# Tuning a minibinder against a lysophospholipid acyltransferase family protein

The target is a lysophospholipid acyltransferase family protein from Lentisphaerota.

Target sequence: MPKRRRKIFTLKNKRRLPAWLAYPLSWLGHLLFLSYRLKLEPEAEAALANAEQAPIFACWHNRIIFGAAALPSRQRRRLALLISRSRDGEYIATLARLFKFQVVRGSSSRGGAPALLALKRALDEDVSPLIAVDGPRGPRYSVHSGAASLARLSSRPIVPLCFSFSRYIELKSWDAMRIPLPFARIRVSAAAALYVDKDCPPDHVQAALAQELNRLCN

Starting binder: MSDEEEYKEALEELKEFAKELAEENGNSEEIISYFEQIIEAIEKLEEEGDGFSEEELAKYAELLYKLGKFMTPEQYERFMEILWALYLLR

Predicted structure:
């Protein structure tokens, strides 16, 4: 009796990717990712594996894509990415699902409450949001209130997370996006969890988070 | 289904793809040998959990190139989908 074939990964049955993205994903991207050497530091490994209570992960926008994509499947499946409902967001969401991330579609515009509630629901299911705290529009290395707001809403701590690349190119973009060179070492580090009291002033949380992310990454 | 079970199914899909391609090409020993080397490389990567060295990547890339000569564009696209699935399910 022939085994029923399950489609594990197919570009034909997803929203189409632009050619400039699809071709690198086909063979150059495959080779590139095969060349990366991942190192999870003990604190980061423990935080990413936390099965008791999923934290909120906070990182800089310029390292998140290649850093998170290089994580093992077990960890990627437990991470939730917030991706806009725009046309470009559709392409990015398709790619994120192919990489086995959980995807929360939502607008970060005015209010942002529906996106925040969707991320809280992910936390309730022990799926950790991975938040680029200076995104989506920067300025670079400026921590916005999203992570702190989610921490208050969910009573979950924030874990600062850094993806460091031993060798990379830096794009001329607002975030100075980093693309690891072939054979780069990708190191994942974490700081101690930041617990957000409901009475804690928002600017104190943002300042503490900025301090820890600057310490880990710079 | 667990990541381990999904990985094993993707590996079996690669082996079925390999068998079909070899049969289309007169059961070419060359094609069979190339796929055996691809599978060996993938299984080594899964066991060791680290990225390919320069030598391993160059050999792997050469195998992809040589095998691609026997494939239609549609077959190549499917082949790459299976290889990506095996990487992503690690």
């Amino acid at each position: 009796m022939p085994k029923r074939r399950r489609k594990i990964f197919t570009l034909k049955n997803k929203r189409r990717l632009p050619a400039w993205l699809a071709y690198p994903l086909s063979w150059l991207g495959h080779l590139l990712f095969l060349s990366y050497r991942l190192k999870l530091e003990p604190e980061a490994e423990a935080a990413l594996a936390n099965a008791e209570q999923a934290p909120i992960f906070a990182c800089w926008h310029n390292r998140i894509i290649f850093g998170a994509a290089a994580l093992p499947s077990r960890q990627r499946r437990r991470l939730a990415l917030l991706i806009s409902r725009s046309r470009d967001g559709e392409y990015i969401a398709t790619l994120a699902r192919l990489f086995k991330f959980q995807v929360v579609r939502g607008s970060s515009s005015r209010g942002g409450a529906p996106a925040l509630l969707a991320l809280k629901r992910a936390l309730d299911e022990d799926v950790s949001p991975l938040i680029a705290v200076d995104g989506p529009r920067g300025p670079r290395y400026s921590v916005h209130s999203g992570a702190a707001s989610l921490a208050r809403l969910s009573s979950r701590p924030i874990v600062p997370l850094c993806f460091s690349f031993s060798r990379y190119i830096e794009l001329k973009s607002w975030d100075a996006m980093r693309i690891p060179l072939p054979f780069a070492r990708i190191r994942v580090s974490a700081a101690a969890a930041l617990y957000v009291d409901k009475d804690c002033p928002p600017d104190h949380v943002q300042a503490a988070l900025a301090q820890e992310l600057n310490r880990l990454c710079n | 289904m667990s990541d381990e079970e999904e990985y094993k199914e993707a590996l079996e899909e690669l082996k079925e793809f390999a068998k079909e391609l070899a049969e289309e090409n007169g059961n070419s020993e060359e094609i069979i040998s190339y796929f055996e080397q691809i599978i060996e490389a993938i299984e080594k990567l899964e066991e060791e959990g680290d990225g390919f060295s320069e030598e391993e990547l160059a050999k792997y890339a050469e195998l992809l190139y040589k095998l691609g000569k026997f494939m239609t564009p549609e077959q190549y696209e499917r082949f790459m989908e299976i290889l990506w699935a095996l990487y992503l399910l690690r």

All structures and binding effects here are computed predictions, and none has been measured in a lab.

## Helix 1 and the target's arginines

The binder's E6 forms salt bridges with the target's R6 and R77, and E16 forms one with its R5. After E6Q and E16W, how well does this binder bind? Less well, the prediction says. Q6 only grazes the target's I8 and K100, while W16 rests on its P2. Removing two acids from beside arginines probably costs more than these contacts repay, so the starting design remains the incumbent, our best so far.

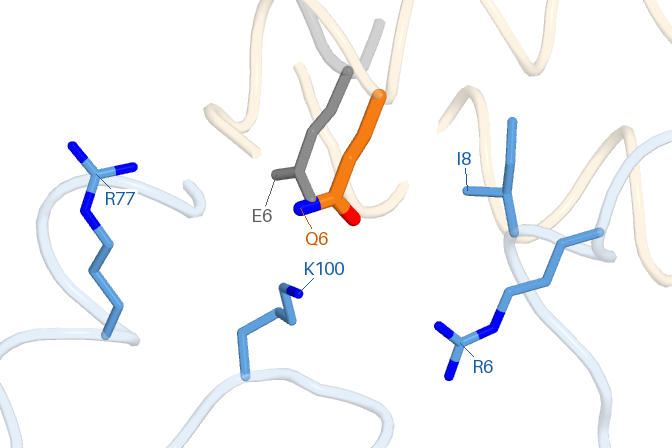
E6Q near the target's R6, I8, R77 and K100, with the old side chain in gray, the new one in orange and target residues in blue. Each close-up shows one of several predicted models, with close polar atoms joined by dashes; some don't hold up in repeat predictions, and the text doesn't count them.

## Around the target's H30 and L34

The binder's Y60 hydrogen-bonds to the target's H30 and packs against H30, L31 and L34. Y87 lies against the target's F33 and L34 and hydrogen-bonds to the F33 backbone. Does Y60W with Y87L improve, impair or maintain binding? It likely impairs it severely. This mutant cannot be placed on the target with confidence, so its contacts are unknown and either mutation could be responsible.

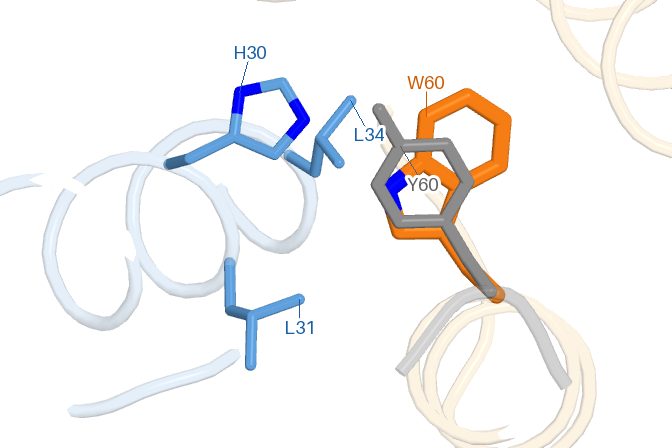
Y60W with the target's H30, L31 and L34.

In which direction does Y60W push binding when paired with E9G, at a glutamate that bridges to the target's R6? Steeply downward, in the prediction. W60 still touches the target's H30 and L34 but loses the hydrogen bond and the L31 packing, and G9 makes no lasting contact. The larger ring may fit poorly, though glycine could also weaken helix 1.

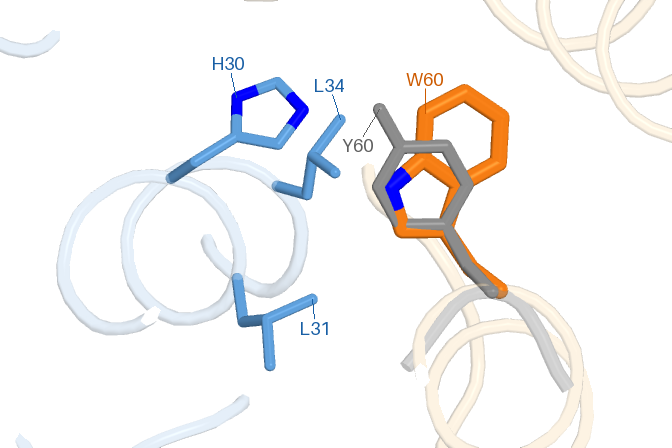
Y60W, from the E9G mutant, beside the target's H30, L31 and L34.

## Along helices 3 and 4

The binder's E74 has no stable contact, while its terminal R90 makes a backbone hydrogen bond with the target's S73. If E74K and R90I were made, would binding suffer? Yes, it is predicted to. K74 stays out of contact, and I90 merely brushes the target's P72 and S73. A few contacts appear elsewhere, but the binder's W84 lets go of the target's L25. The lost terminal bond may matter, as may adding positive charge against a basic surface.

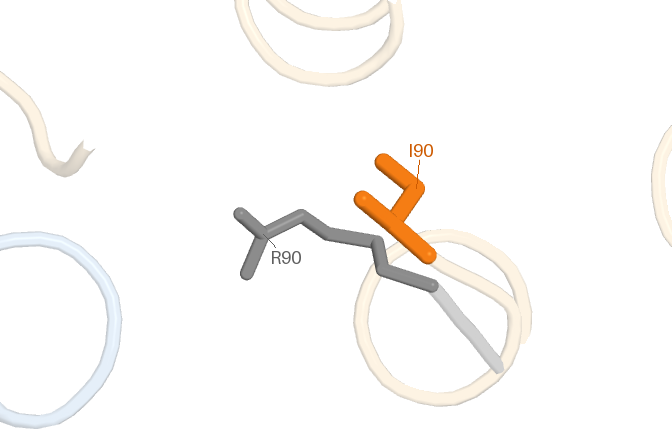
R90I, with no target residue near enough to be drawn.

The binder's E54 rests on the target's F183. E81 packs against the target's F9 and T10 and hydrogen-bonds to T10 and the L11 backbone. Does a mutant with E54D and E81Q retain, exceed or fall short of the incumbent's binding? It is predicted to fall far short. D54 keeps its contact, but Q81 disengages, which makes E81Q the likelier cause. Glutamine is a weaker hydrogen-bond acceptor than charged glutamate.

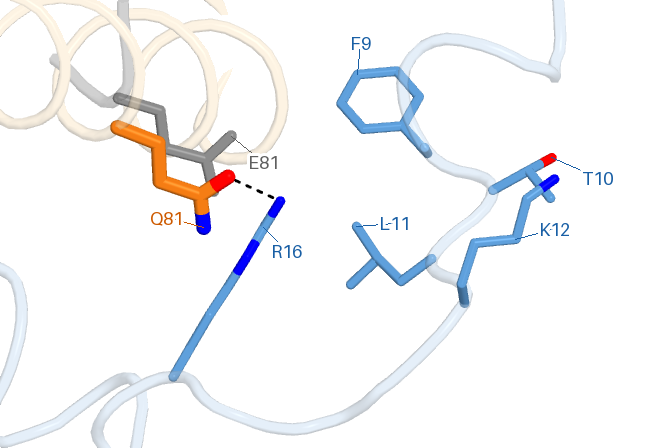
E81Q with the target's F9, T10, L11, K12 and R16.

The binder's L45, on helix 2, just reaches the target's L34. How well does it bind after L45I together with Y60W, at the tyrosine bonded to the target's H30? Probably far less well. I45 is as marginal as the leucine, while W60 again lacks the H30 hydrogen bond and L31 packing. Three large predicted losses now share Y60W, which points to it, although it is never tested alone.

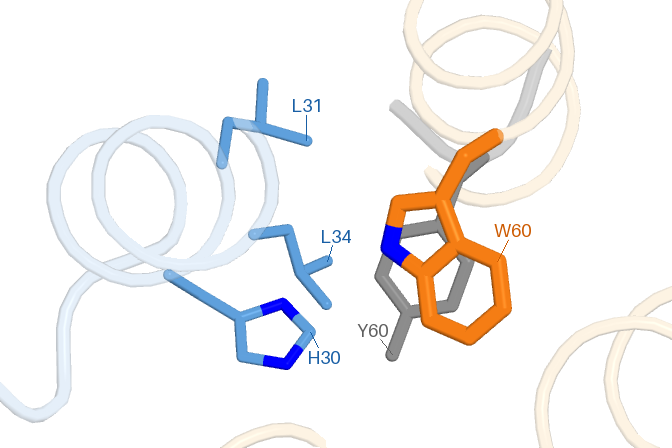
Y60W, from the L45I mutant, beside the target's H30, L31 and L34.

The binder's L64 skims the target's L31, and Y76 skims its W27. Do L64T and Y76F improve, impair or maintain binding? They are predicted to improve it, and this mutant becomes the incumbent. T64 hydrogen-bonds to the target's W27, and F76 packs against Y23 and W27. The binder's Y65 also reaches W27, and its E77 bonds to Y23. A small hydroxyl and a plain aromatic ring seem to suit this aromatic patch, though their shares cannot be separated.

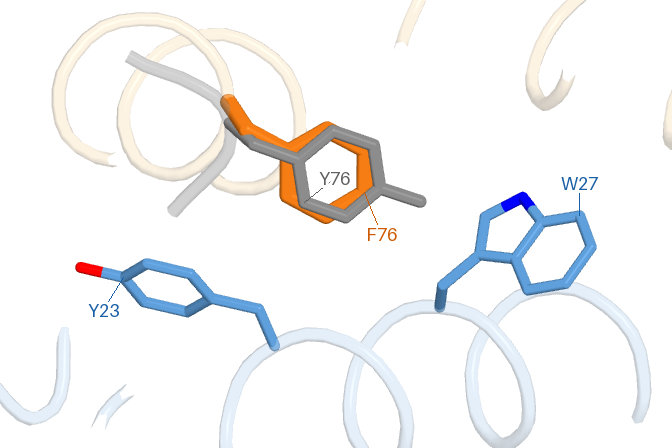
Y76F with the target's Y23 and W27.

The binder's E54 still sits on the target's F183, while L88 packs against F99 and bonds through its backbone to R76. Which way do E54P and L88A push binding? Upward, by prediction, so both are carried forward. P54 keeps the F183 contact and A88 the backbone bond. The binder's Y87 moves from the target's L34 to F99, and L89 gains a backbone bond to S73 and packing on K100. Alanine may let the helix end settle closer, while proline may steady the start of helix 3.

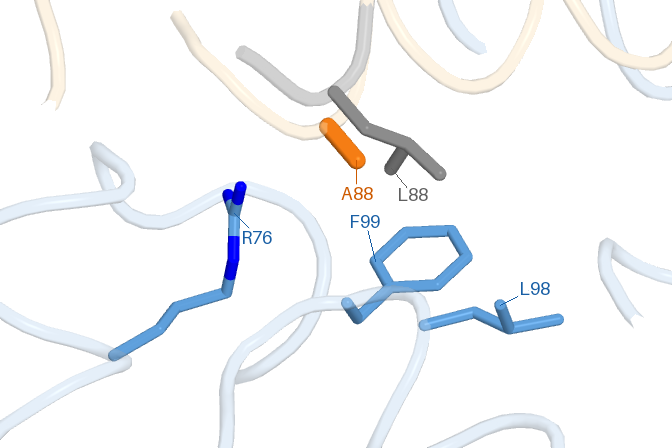
L88A with the target's R76, L98 and F99.

## The aromatic contacts at the center

The binder's E6 now pairs with the target's R77, and Y60 still holds H30, L31 and L34. Would binding suffer with E6R and Y60Q? Yes, the expected loss is large. R6 brings a like charge close to the target's R77, and Q60 loses H30 and only grazes the two leucines. Repulsion and lost ring packing are both plausible causes.

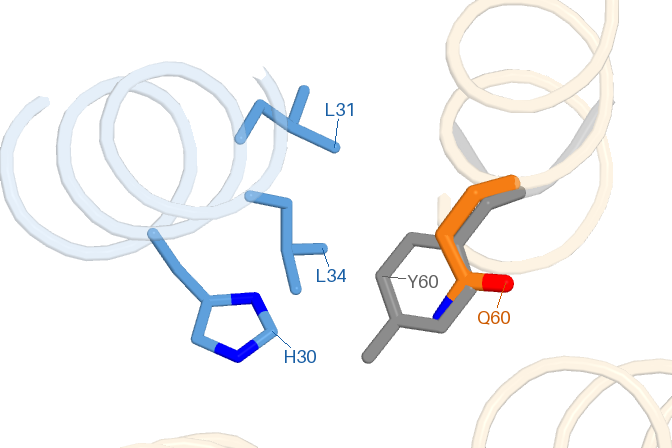
Y60Q with the target's H30, L31 and L34.

The binder's G51 lightly touches the target's L34, Y36 and R37. W84 nestles among the target's I8, F9, G29, H30, F33 and F99 and hydrogen-bonds to S26. Does G51L with W84L retain, exceed or fall short of the incumbent's binding? It falls far short in the prediction. L84 makes no lasting contact, apparently too small to replace the indole. L51 packs on the target's R37, but neighboring F52 loses its backbone bond to L34, so the loop may suffer too.

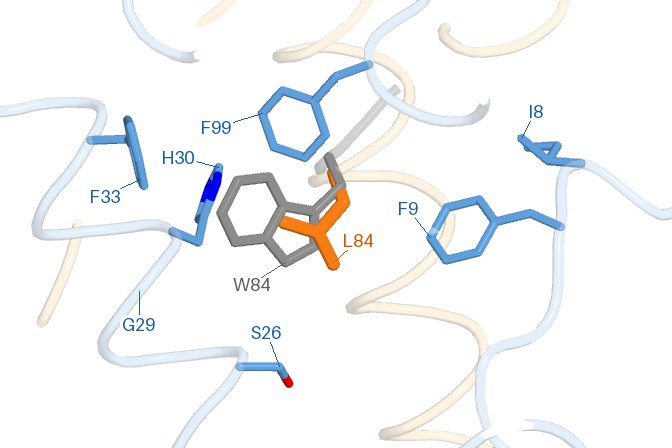
W84L with the target's I8, F9, S26, G29, H30, F33 and F99.

## The rim of the interface

The binder's D3 hydrogen-bonds to the target's S73 and forms a salt bridge with R77, while P73 just reaches the target's Y23. After D3E and P73G, how well does it bind? Probably about as well, and the incumbent stays. E3 keeps the S73 bond and trades the salt bridge for packing and a hydrogen bond to the target's R74 backbone, perhaps an even exchange. G73 remains peripheral.

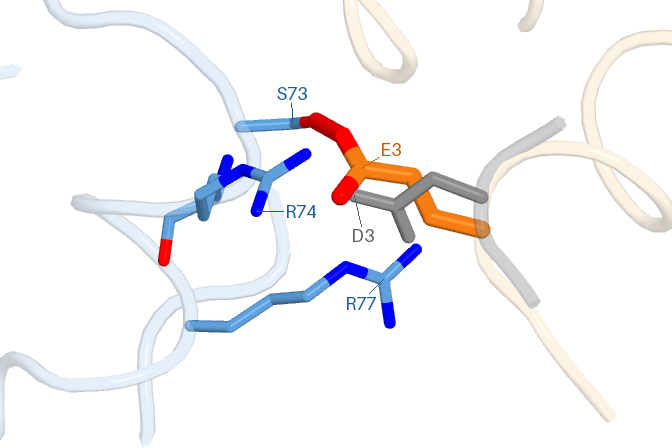
D3E with the target's S73, R74 and R77.

The binder's L57 packs against the target's L31 and F183. E77 bridges to the target's K12 and both packs on and hydrogen-bonds to Y23. Do L57Y and E77Q improve, impair or maintain binding? They likely impair it. Q77 keeps Y23 but loses the salt bridge. Y57 adds contacts with the target's L34, S35 and L31 backbone, yet the binder's P54 leaves F183 and F52 loses its backbone bond. The bulkier ring may be displacing its neighbors.

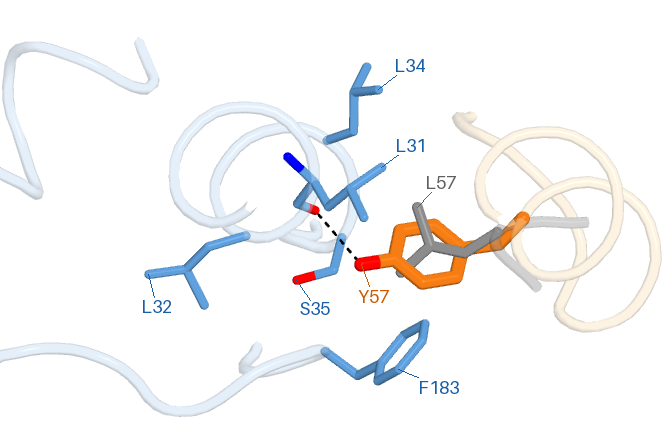
L57Y with the target's L31, L32, L34, S35 and F183.

With the binder's D3 bonded to the target's S73 and R77, and A88 to R76, in which direction do D3L and A88Q push binding? The prediction is downward. L3 packs there but forms neither polar bond. Q88 adds a backbone bond to the target's S73 and packs on F99, while the binder's Y87 and L89 lose the contacts they gained alongside alanine. Both the missing acid and crowding at position 88 could contribute.

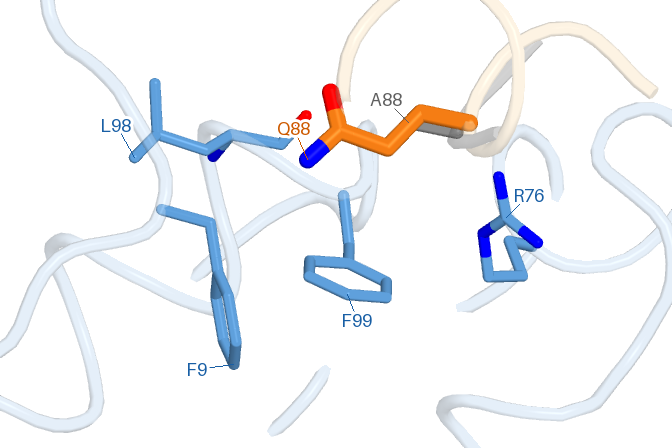
A88Q with the target's F9, R76, L98 and F99.

## The target-facing side of helix 4

The binder's W84 fills the hollow lined by the target's F9, F33 and F99, and A88 holds R76 through its backbone. Would binding suffer after W84R and A88S? Yes, it is predicted to drop sharply. S88 keeps its bond, and R84 still hydrogen-bonds to the target's S26, but all the tryptophan's packing vanishes. The binder's R90 also releases S73. A charged chain seems a poor substitute for a broad ring in this largely nonpolar site.

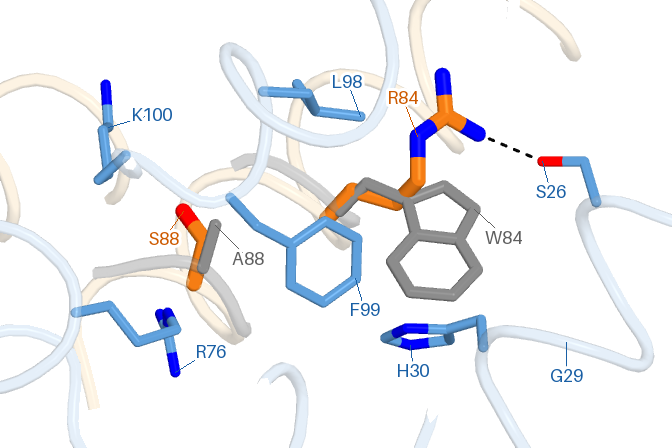
W84R and A88S with the target's S26, G29, H30, R76, L98, F99 and K100.

The binder's E77 engages the target's K12 and Y23, while A85 has no stable partner. Does E77A with A85E retain, exceed or fall short of the incumbent's binding? It is predicted to retain it, so nothing is carried forward. A77 keeps only the Y23 packing, and E85 forms a salt bridge with the target's K100. Either the new bridge offsets the lost bonds or they matter little.

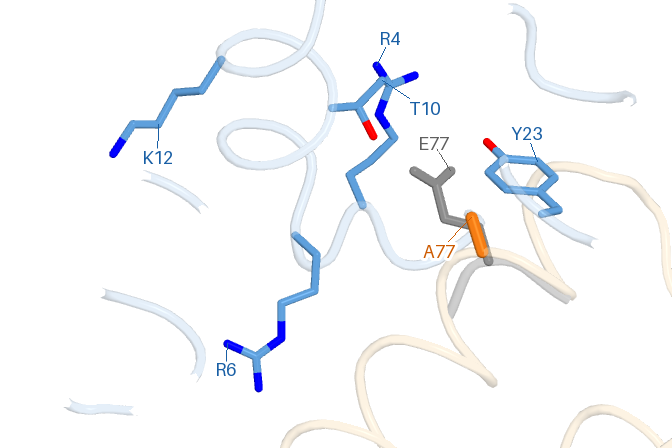
E77A with the target's R4, R6, T10, K12 and Y23.

## The whole interface

The best design carries E54P, L64T, Y76F and L88A. It is predicted to bind better than the start, with a confidently modelled interface.

Final binder: MSDEEEYKEALEELKEFAKELAEENGNSEEIISYFEQIIEAIEKLEEEGDGFSPEELAKYAELTYKLGKFMTPEQFERFMEILWALYALR

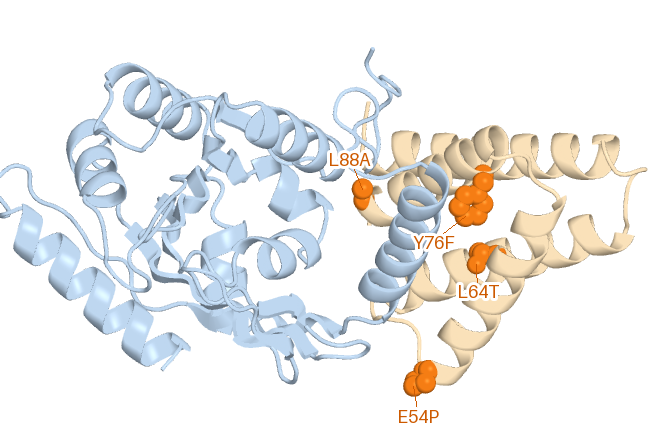
The final complex, with the target in pale blue, the binder in pale orange and side chains that differ from the start as orange spheres.

The predictions favor two aromatic anchors on the binder: tyrosine at 60, bonded to the target's H30 and packed on L31 and L34, and tryptophan at 84, against F9, F33 and F99. Every mutant replacing either is predicted to bind far worse, though each has a second mutation.

Around them, the favored binder offers T64 and F76 to the target's W27 and Y23, compact P54 and L57 to F183, and Y87 to F33 and F99. A small residue at 88 appears to leave room for the helix end to hold the target's S73 and R76 through backbone bonds.

At the basic rim, the predictions favor an acid at binder position 3 and glutamate at 6. E81 also looks worth keeping, although it has no steady contact in the final model. They argue against positive charge facing the target's R77, and against added bulk at binder positions 51, 57 and 88, where new contacts come with the loss of neighboring ones.